Scientist: The target is a DUF6036 domain-containing protein from Bacillota: MIFNKENILKTLNKYNFDSQNYIVISGAALVLQNVKEYTSDIDITVSNELYNQLLKKYSCTFEKEIENYNVWFIDNIINFSNHYYEKIEYIELFGYKVQTIKSVLKLKKQLNRSKDKKDIQHIMDFYKDTDEVK

The starting nanobody, numbered sequentially along its chain, is: QVQLQESGGGLVQAGGSLRLSCAASGSTSSISESGWYRQAPGKEREFVAAITNGGVTNYADSVKGRFTISRDNAKNTVYLQMNSLKPEDTAVYYCAVLKLRGGVSDYWGQGTQVTVSS

This is the structural model for those sequences.
């Protein structure tokens, strides 16, 4: 499944999670900030409170464990964990907390995964597309 | 550079209505999202409503069903229709826009006072 900016926003509106208790991260954050056009799922980090609510409300599918944190899917669309929630730098994008592009870049460089090279290039291209020198 | 001009605030009785307007001028072609925030005395500024260039809307739970955000693209103007107003809606309302080109930039209006009397 591929999500553009409007698909992400409509999907988040449909689920209607408490917007103060989660942050949109990674690829979805890049799409929402016009860094790239599409992402494959909607990644969020959630507060401990929302984490417990989601596990009770939905039939969540386990994806993986990272640093002793479990990562889950809702409907193969929403990817969530409570990892990083207290530490993620974000901006507010009209009702949603969205990880900053610089924070996404820092984490992807630290992970140094081959799959992240395209996102790193998208970020670099995004910052080059400016008229500030004119 | 984007300049925002807000209008439509004022004093209104509980249960009444107001329509806020936010006209954008300057370099408006890269505006990605437009919206409204509010700040009551002694409280943090809070999200009220937003609309994307594609027309996708989002509302705070406290205003859903009472407030409607809309846009007139020809006038570069965003509106907030506020119905069934309550004393707790009393606040300074700020228009904001987000530009997403070469970086992330937000622009804010100076705010307009809305006062809802009981």
């Amino acid at each position: 499944m591929i999500f553009n900016k409007e698909n992400i926003l409509k999907t988040l509106n449909k689920y209607n999670f408490d917007s103060q208790n989660y942050i949109v991260i990674s690829g979805a954050a890049l799409v929402l900030q016009n860094v790239k056009e599409y992402t494959s799922d909607i990644d969020i980090t959630v507060s401990n409170e929302l984490y417990n609510q989601l596990l009770k409300k939905y039939s969540c599918t386990f994806e993986k464990e990272i640093e002793n944190y479990n990562v889950w899917f809702i409907d193969n669309i929403i990817n969530f964990s409570n990892h990083y929630y207290e530490k993620i730098e974000y901006i507010e994008l009209f009702g949603y907390k969205v990880q900053t592009i610089k924070s996404v870049l820092k984490l992807k460089k630290q992970l140094n995964r081959s799959k992240d090279k395209k996102d790193i290039q998208h970020i670099m291209d995004f910052y080059k597309d400016t008229d500030e020198v004119k | 550079q984007v300049q925002l001009q807000e209008s439509g605030g004022g004093l209104v009785q509980a249960g009444g209505s107001l329509r806020l307007s936010c006209a954008a001028s300057g370099s408006t072609s890269s505006i990605s999202e437009s919206g409204w925030y509010r700040q009551a005395p002694g409280k943090e500024r809070e999200f009220v409503a937003a609309i994307t260039n594609g027309g996708v809307t989002n509302y705070a739970d406290s205003v859903k069903g009472r407030f409607t955000i809309s846009r007139d693209n020809a006038k570069n103007t965003v509106y907030l229709q506020m119905n069934s107003l309550k004393p707790e809606d009393t606040a300074v309302y700020y228009c904001a826009v987000l530009k997403l080109r070469g970086g992330v930039s937000d622009y804010w209006g100076q705010g307009t006072q809305v006062t809802v009397s009981s």

Colleague: All the structures and binding effects here come from computation rather than measurement.

Scientist: The binder's T52, in CDR2, only grazes the target's E6 and L9. Is T52F predicted to be enhancing, neutral or detrimental?

Colleague: Enhancing, so it becomes the best design so far. F52 packs against the target's L9, F94 and Y96, probably filling a hydrophobic patch that threonine could hardly reach. The pose also shifts: the binder's Y37 gains a hydrogen bond to the target's E92, and its E33 moves from the target's L93 to K5.

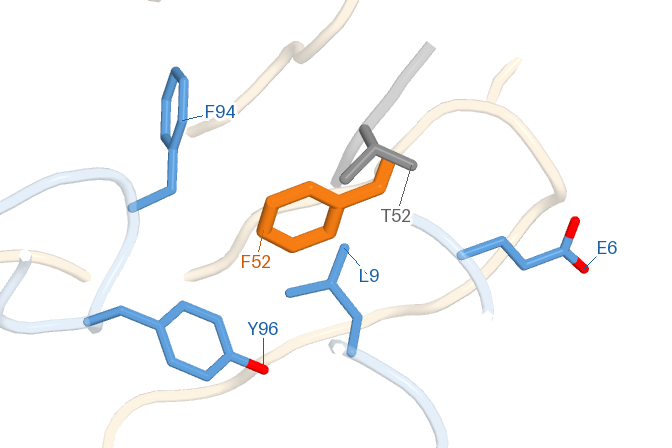
T52F beside the target's E6, L9, F94 and Y96, with the old side chain gray, the new one orange and target residues blue. The close-ups each come from a single predicted structure, whose polar contacts are dashed; the discussion ignores those that don't recur across predictions.

Scientist: G35, in CDR1, lightly touches the target's F94. If we swap in G35W, does the modelled hold change?

Colleague: Yes, it is predicted to lose hold badly, and glycine stays. No reliable pose emerges. Tryptophan is probably too large for the space beside F94.

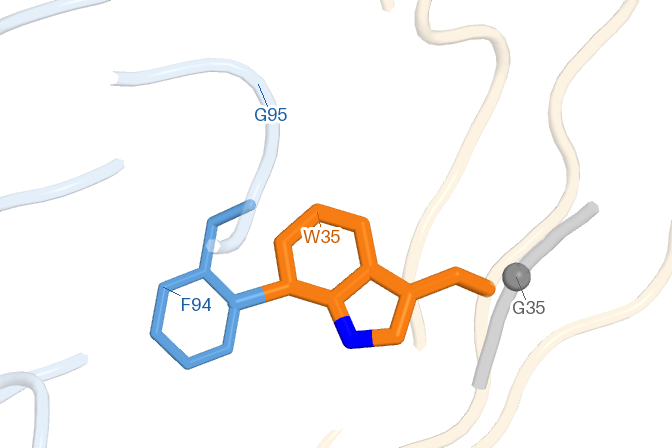
G35W with the target's F94 and G95.

Scientist: G54, in CDR2, just brushes the target's E6. How does G54S compare with the best design so far?

Colleague: Its predicted affinity is a close match, so it is not kept. Serine packs against E6, but the binder's F52 loses contact with the target's F94, perhaps cancelling any benefit.

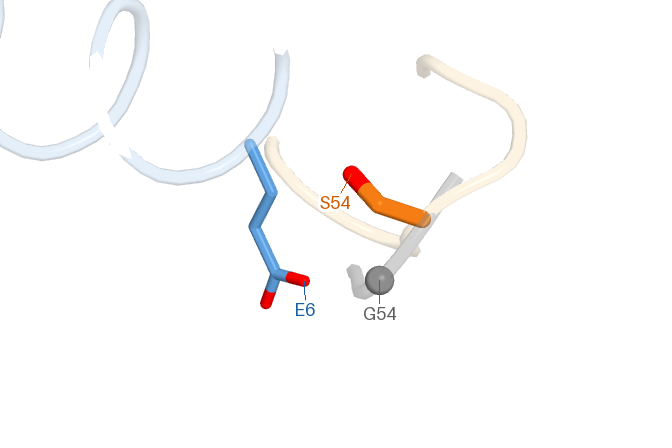
G54S with the target's E6.

Scientist: A50, also in CDR2, rests against the target's F94. Is the interaction likely to be reinforced by A50H?

Colleague: No, it is likely to be severely undermined, and alanine remains. The variant has no trustworthy pose. A methyl group seems to suit this spot, whereas a larger, polar ring would probably crowd F94.

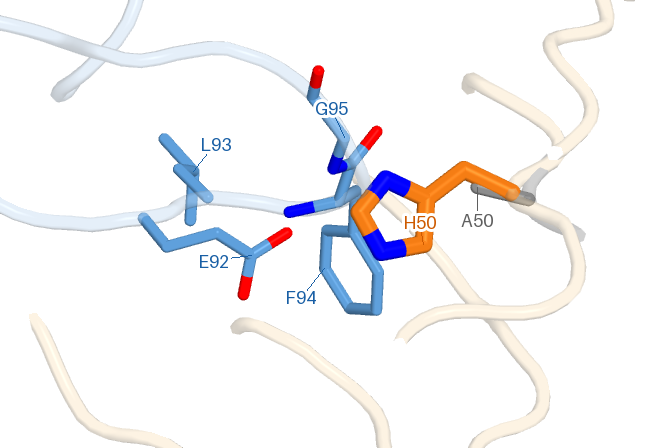
A50H laid onto the earlier design's pose, with the target's E92, L93, F94 and G95.

Scientist: Next is E33D+G102R+D106Q. E33, in CDR1, forms a salt bridge with the target's K5 and packs on F94. In CDR3, G102 grazes the target's T130, and D106 has no consistent contact. How would you classify the effect?

Colleague: As enhancing in the prediction, and all three carry forward. The shorter D33 keeps the salt bridge and the F94 contact. R102 skims the target's T130 and D131, while Q106 skims E92, L93 and F94. A more positive CDR3 may suit those acidic neighbours, but no single change can take the credit.

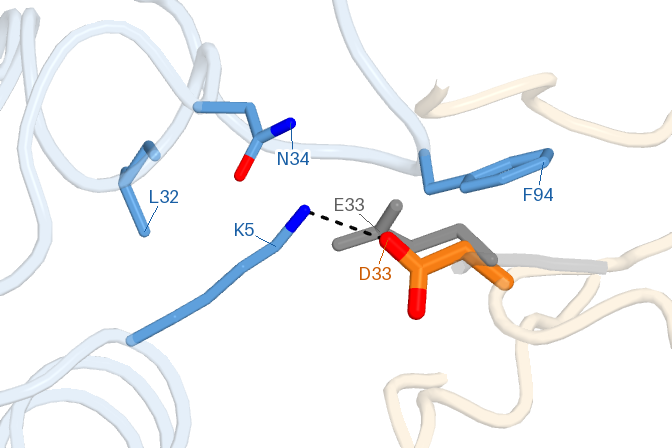
E33D with the target's K5, L32, N34 and F94.

Scientist: The backbone of T57, in CDR2, hydrogen-bonds to the target's N13. With T57V, does the binder hold on any differently?

Colleague: Not really; the predicted hold is as before, and threonine stays. Valine makes the same backbone bond, which suggests the side-chain hydroxyl matters little.

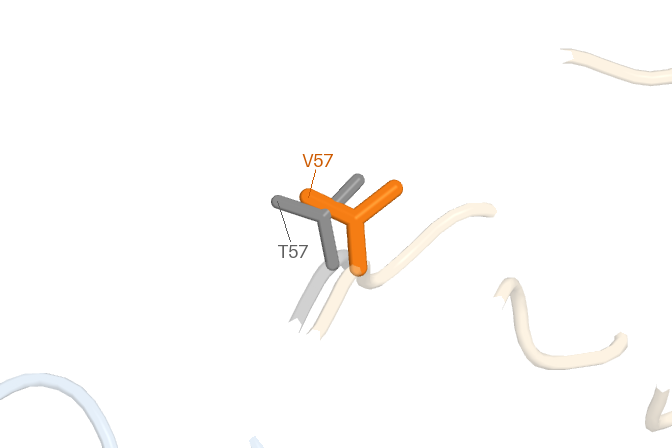
T57V, with no target residue close enough to be drawn.

Scientist: Back at G35, with its light touch on the target's F94, how does G35S compare with the best design so far?

Colleague: About level in predicted affinity, so it is set aside. Serine also only grazes F94, but the pose shifts. The binder's D33 gains a hydrogen bond to the target's N34, while its Y37 loses contacts with E92 and F94. Given the tryptophan result, this position appears to tolerate a small side chain without profiting from it.

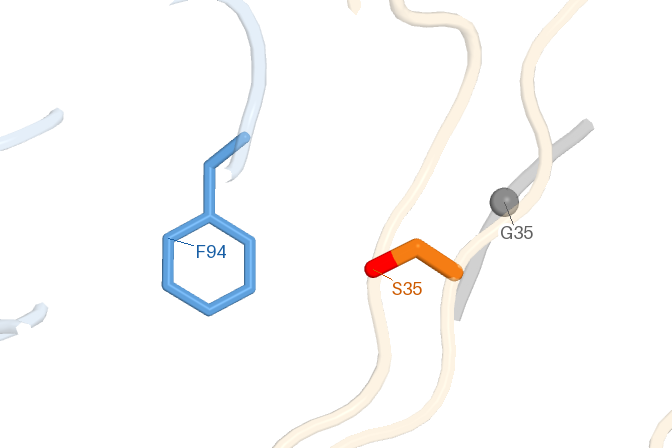
G35S with the target's F94.

Scientist: V97, in CDR3, makes only glancing contact with the target's F94. Is V97I likely to reinforce the interaction?

Colleague: No, it is likely left as is, and valine remains. Isoleucine's contact is just as faint, so the extra carbon apparently finds nothing to grip.

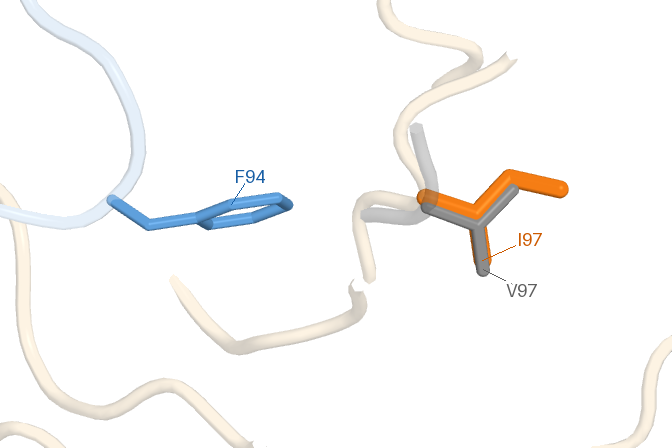
V97I with the target's F94.

Scientist: Consider D33S+N58D+L98F. D33 pairs with the target's K5 and touches F94. N58, in CDR2, hydrogen-bonds to the F94 backbone and packs against the target's Y96. L98, in CDR3, leans on F94. Enhancing, neutral or detrimental?

Colleague: Strongly detrimental in the prediction, with no dependable pose, so none is kept. Serine removes the charge that pairs with K5, aspartate cannot donate a hydrogen bond as asparagine can, and phenylalanine may crowd F94. Any of these could be responsible.

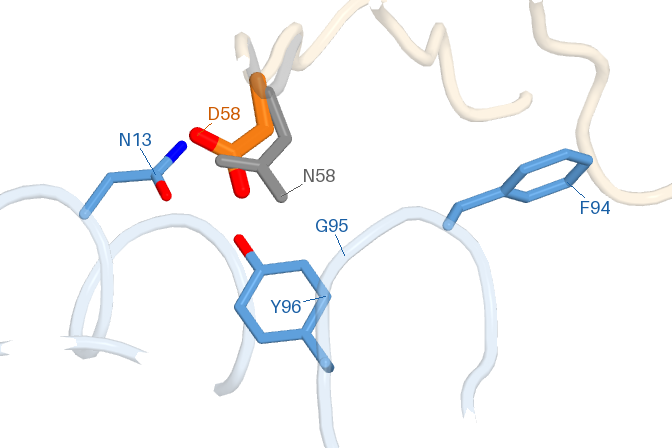
N58D laid onto the earlier design's pose, with the target's N13, F94, G95 and Y96.

Scientist: If we swap in L98V alone, where leucine lies against the target's F94, does the hold differ?

Colleague: Yes, it is predicted to hold on better, making this the best design so far. V98 packs against both L93 and F94, and the binder's V56 regains contact with the target's E6. The compact, branched side chain may let the two surfaces settle closer.

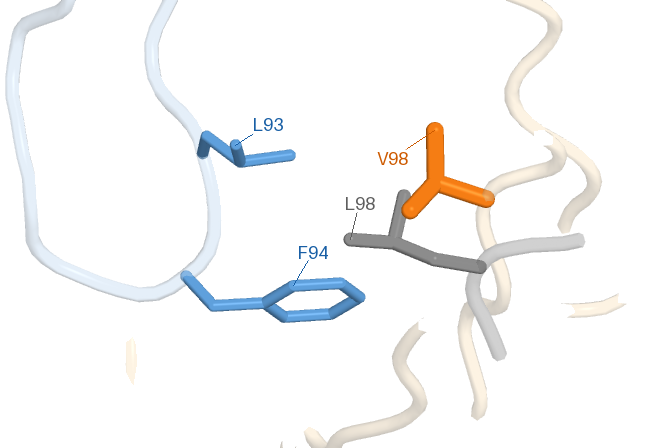
L98V with the target's L93 and F94.

Scientist: G54 now has no lasting target contact. How does G54S compare on this background?

Colleague: It closely matches the best design so far in predicted affinity, and glycine stays. Serine again meets the target's E6, and the binder's R102 gains a backbone hydrogen bond with the target's F126. However, the binder's V56 lets go of E6, so this looks like an exchange of contacts.

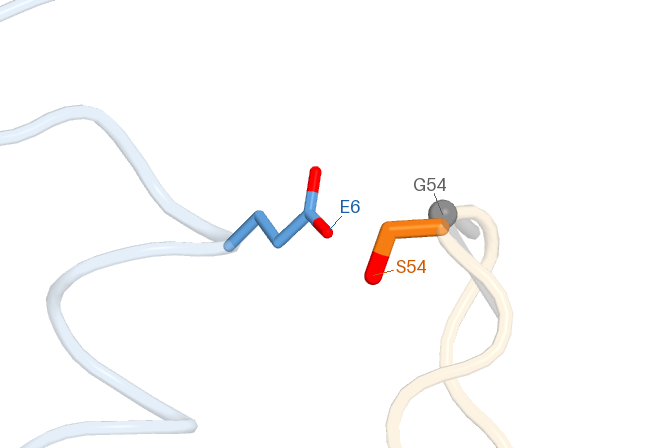
G54S with the target's E6.

Scientist: S105, in CDR3, makes no steady contact with the target. Is S105T likely to reinforce binding?

Colleague: No, binding is expected to stay much the same, so serine remains. Threonine does not engage the target either, which probably leaves its added methyl idle.

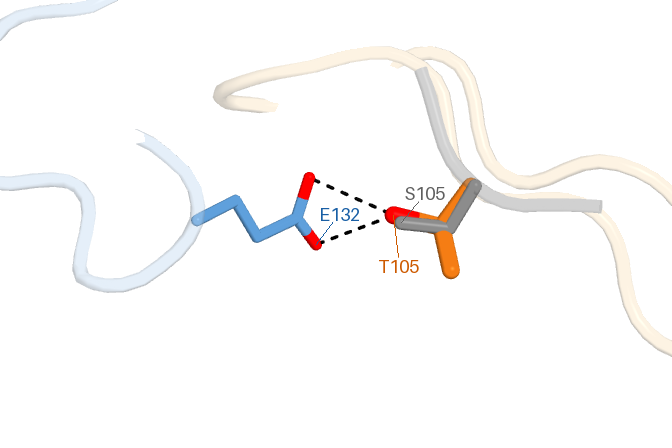
S105T with the target's E132.

Scientist: Take R101T+V104I+S105T, all in CDR3. R101 brushes the target's F126, V104 brushes Q33, I91 and I101, and S105 has no regular partner. How would you classify that?

Colleague: Detrimental to predicted affinity, so it is dropped. T101 has no steady contact, nor does T105, while I104 packs on the target's Q33. The binder's L100 loses Q33, and its S32 loses a hydrogen bond to the target's N34, although its K64 gains one to N16. S105T was neutral alone, so suspicion falls on the other two changes or the combination.

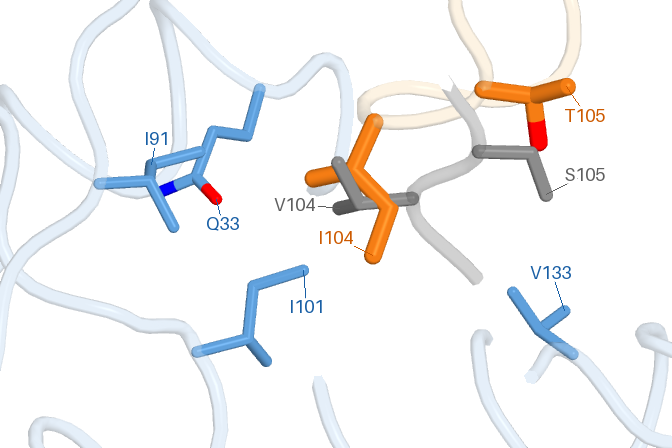
V104I+S105T with the target's Q33, I91, I101 and V133.

Scientist: What about T28I+G54S+V104I? Neither T28, in CDR1, nor G54 consistently touches the target, and V104 grazes its Q33, I91 and I101. Does the hold change?

Colleague: Not really, by the prediction, and none is adopted. I28 stays out of contact, S54 meets the target's E6, and I104 packs against I101 and F126. The binder's G103 gains a backbone hydrogen bond to F126, but its S32 loses the target's N34 and its V56 loses E6. Isoleucine at 104 seems tolerable, which hints that R101T hurt in the previous round, though it is never tried alone.

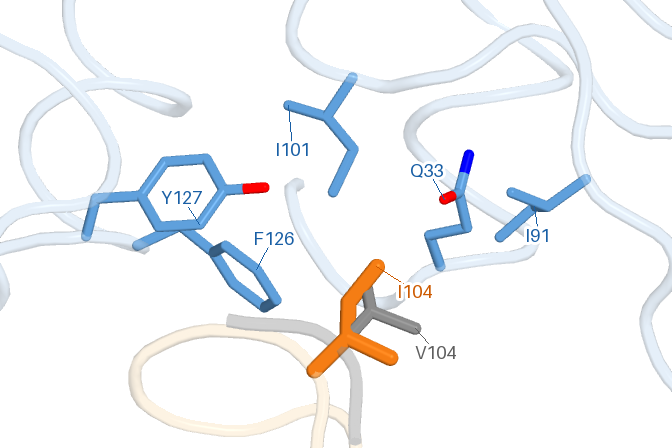
V104I with the target's Q33, I91, I101, F126 and Y127.

Scientist: F52 sits against the target's L9, F94 and Y96. How does F52L compare with the best design so far?

Colleague: It falls far short in predicted affinity, so phenylalanine stays. Leucine touches the same three residues, so those contacts alone don't explain the drop. Elsewhere, the binder's N53 gains the target's K5, but its S32, V56 and V98 lose N34, E6 and L93, respectively. Since threonine also does worse here, the broad aromatic ring probably fills the patch in a way smaller side chains cannot.

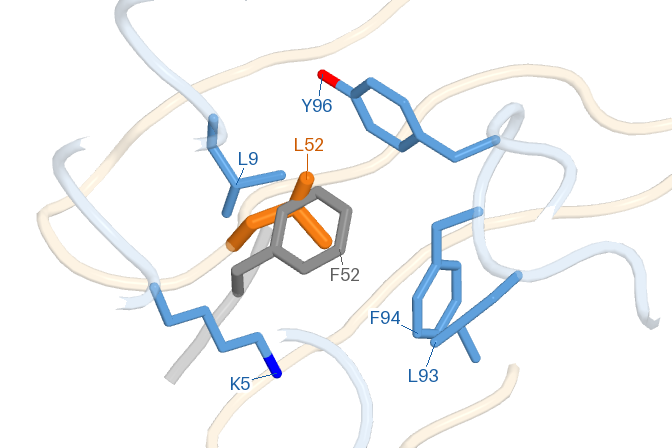
F52L with the target's K5, L9, L93, F94 and Y96.

Scientist: Which design is best overall?

Colleague: The one carrying E33D+T52F+L98V+G102R+D106Q, predicted to bind far better than the start, with a confidently modelled interface: QVQLQESGGGLVQAGGSLRLSCAASGSTSSISDSGWYRQAPGKEREFVAAIFNGGVTNYADSVKGRFTISRDNAKNTVYLQMNSLKPEDTAVYYCAVVKLRRGVSQYWGQGTQVTVSS

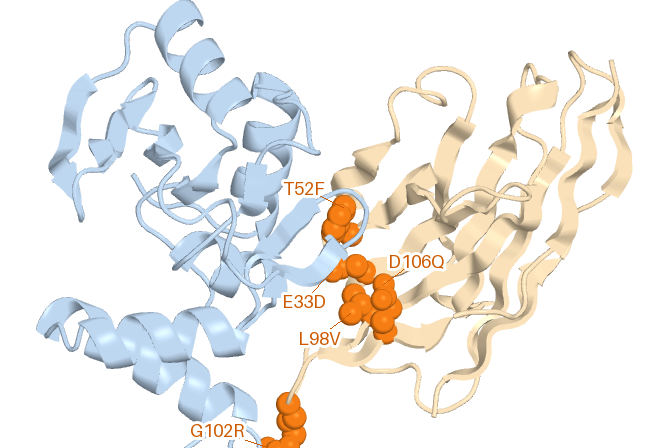
The whole final complex, with the target pale blue, the binder pale orange and side chains that differ from the start as orange spheres.

Scientist: What does this target want from a binder?

Colleague: The predictions favor a close fit around the target's F94. On the binder, that means aromatic Y37, F47 and F52, small A50 and A96, and a compact hydrophobic V98 that also reaches the target's L93. The binder's F52 and V56 cover the target's L9.

Around that core, the favored design has an acid at 33 for the target's K5, and N58 and Y37 hydrogen-bonding to the F94 backbone, with Y37 also bonding to E92. The binder's S32 and L100 meet the target's N34, and its T57 backbone meets N13.

The predictions argue against bulk at binder positions 35 and 50, against giving up the ring at 52, and against altering 33, 58 and 98 together as D33S+N58D+L98F. They suggest caution with R101, and show little to gain from the conservative changes at 54, 57, 97 and 105.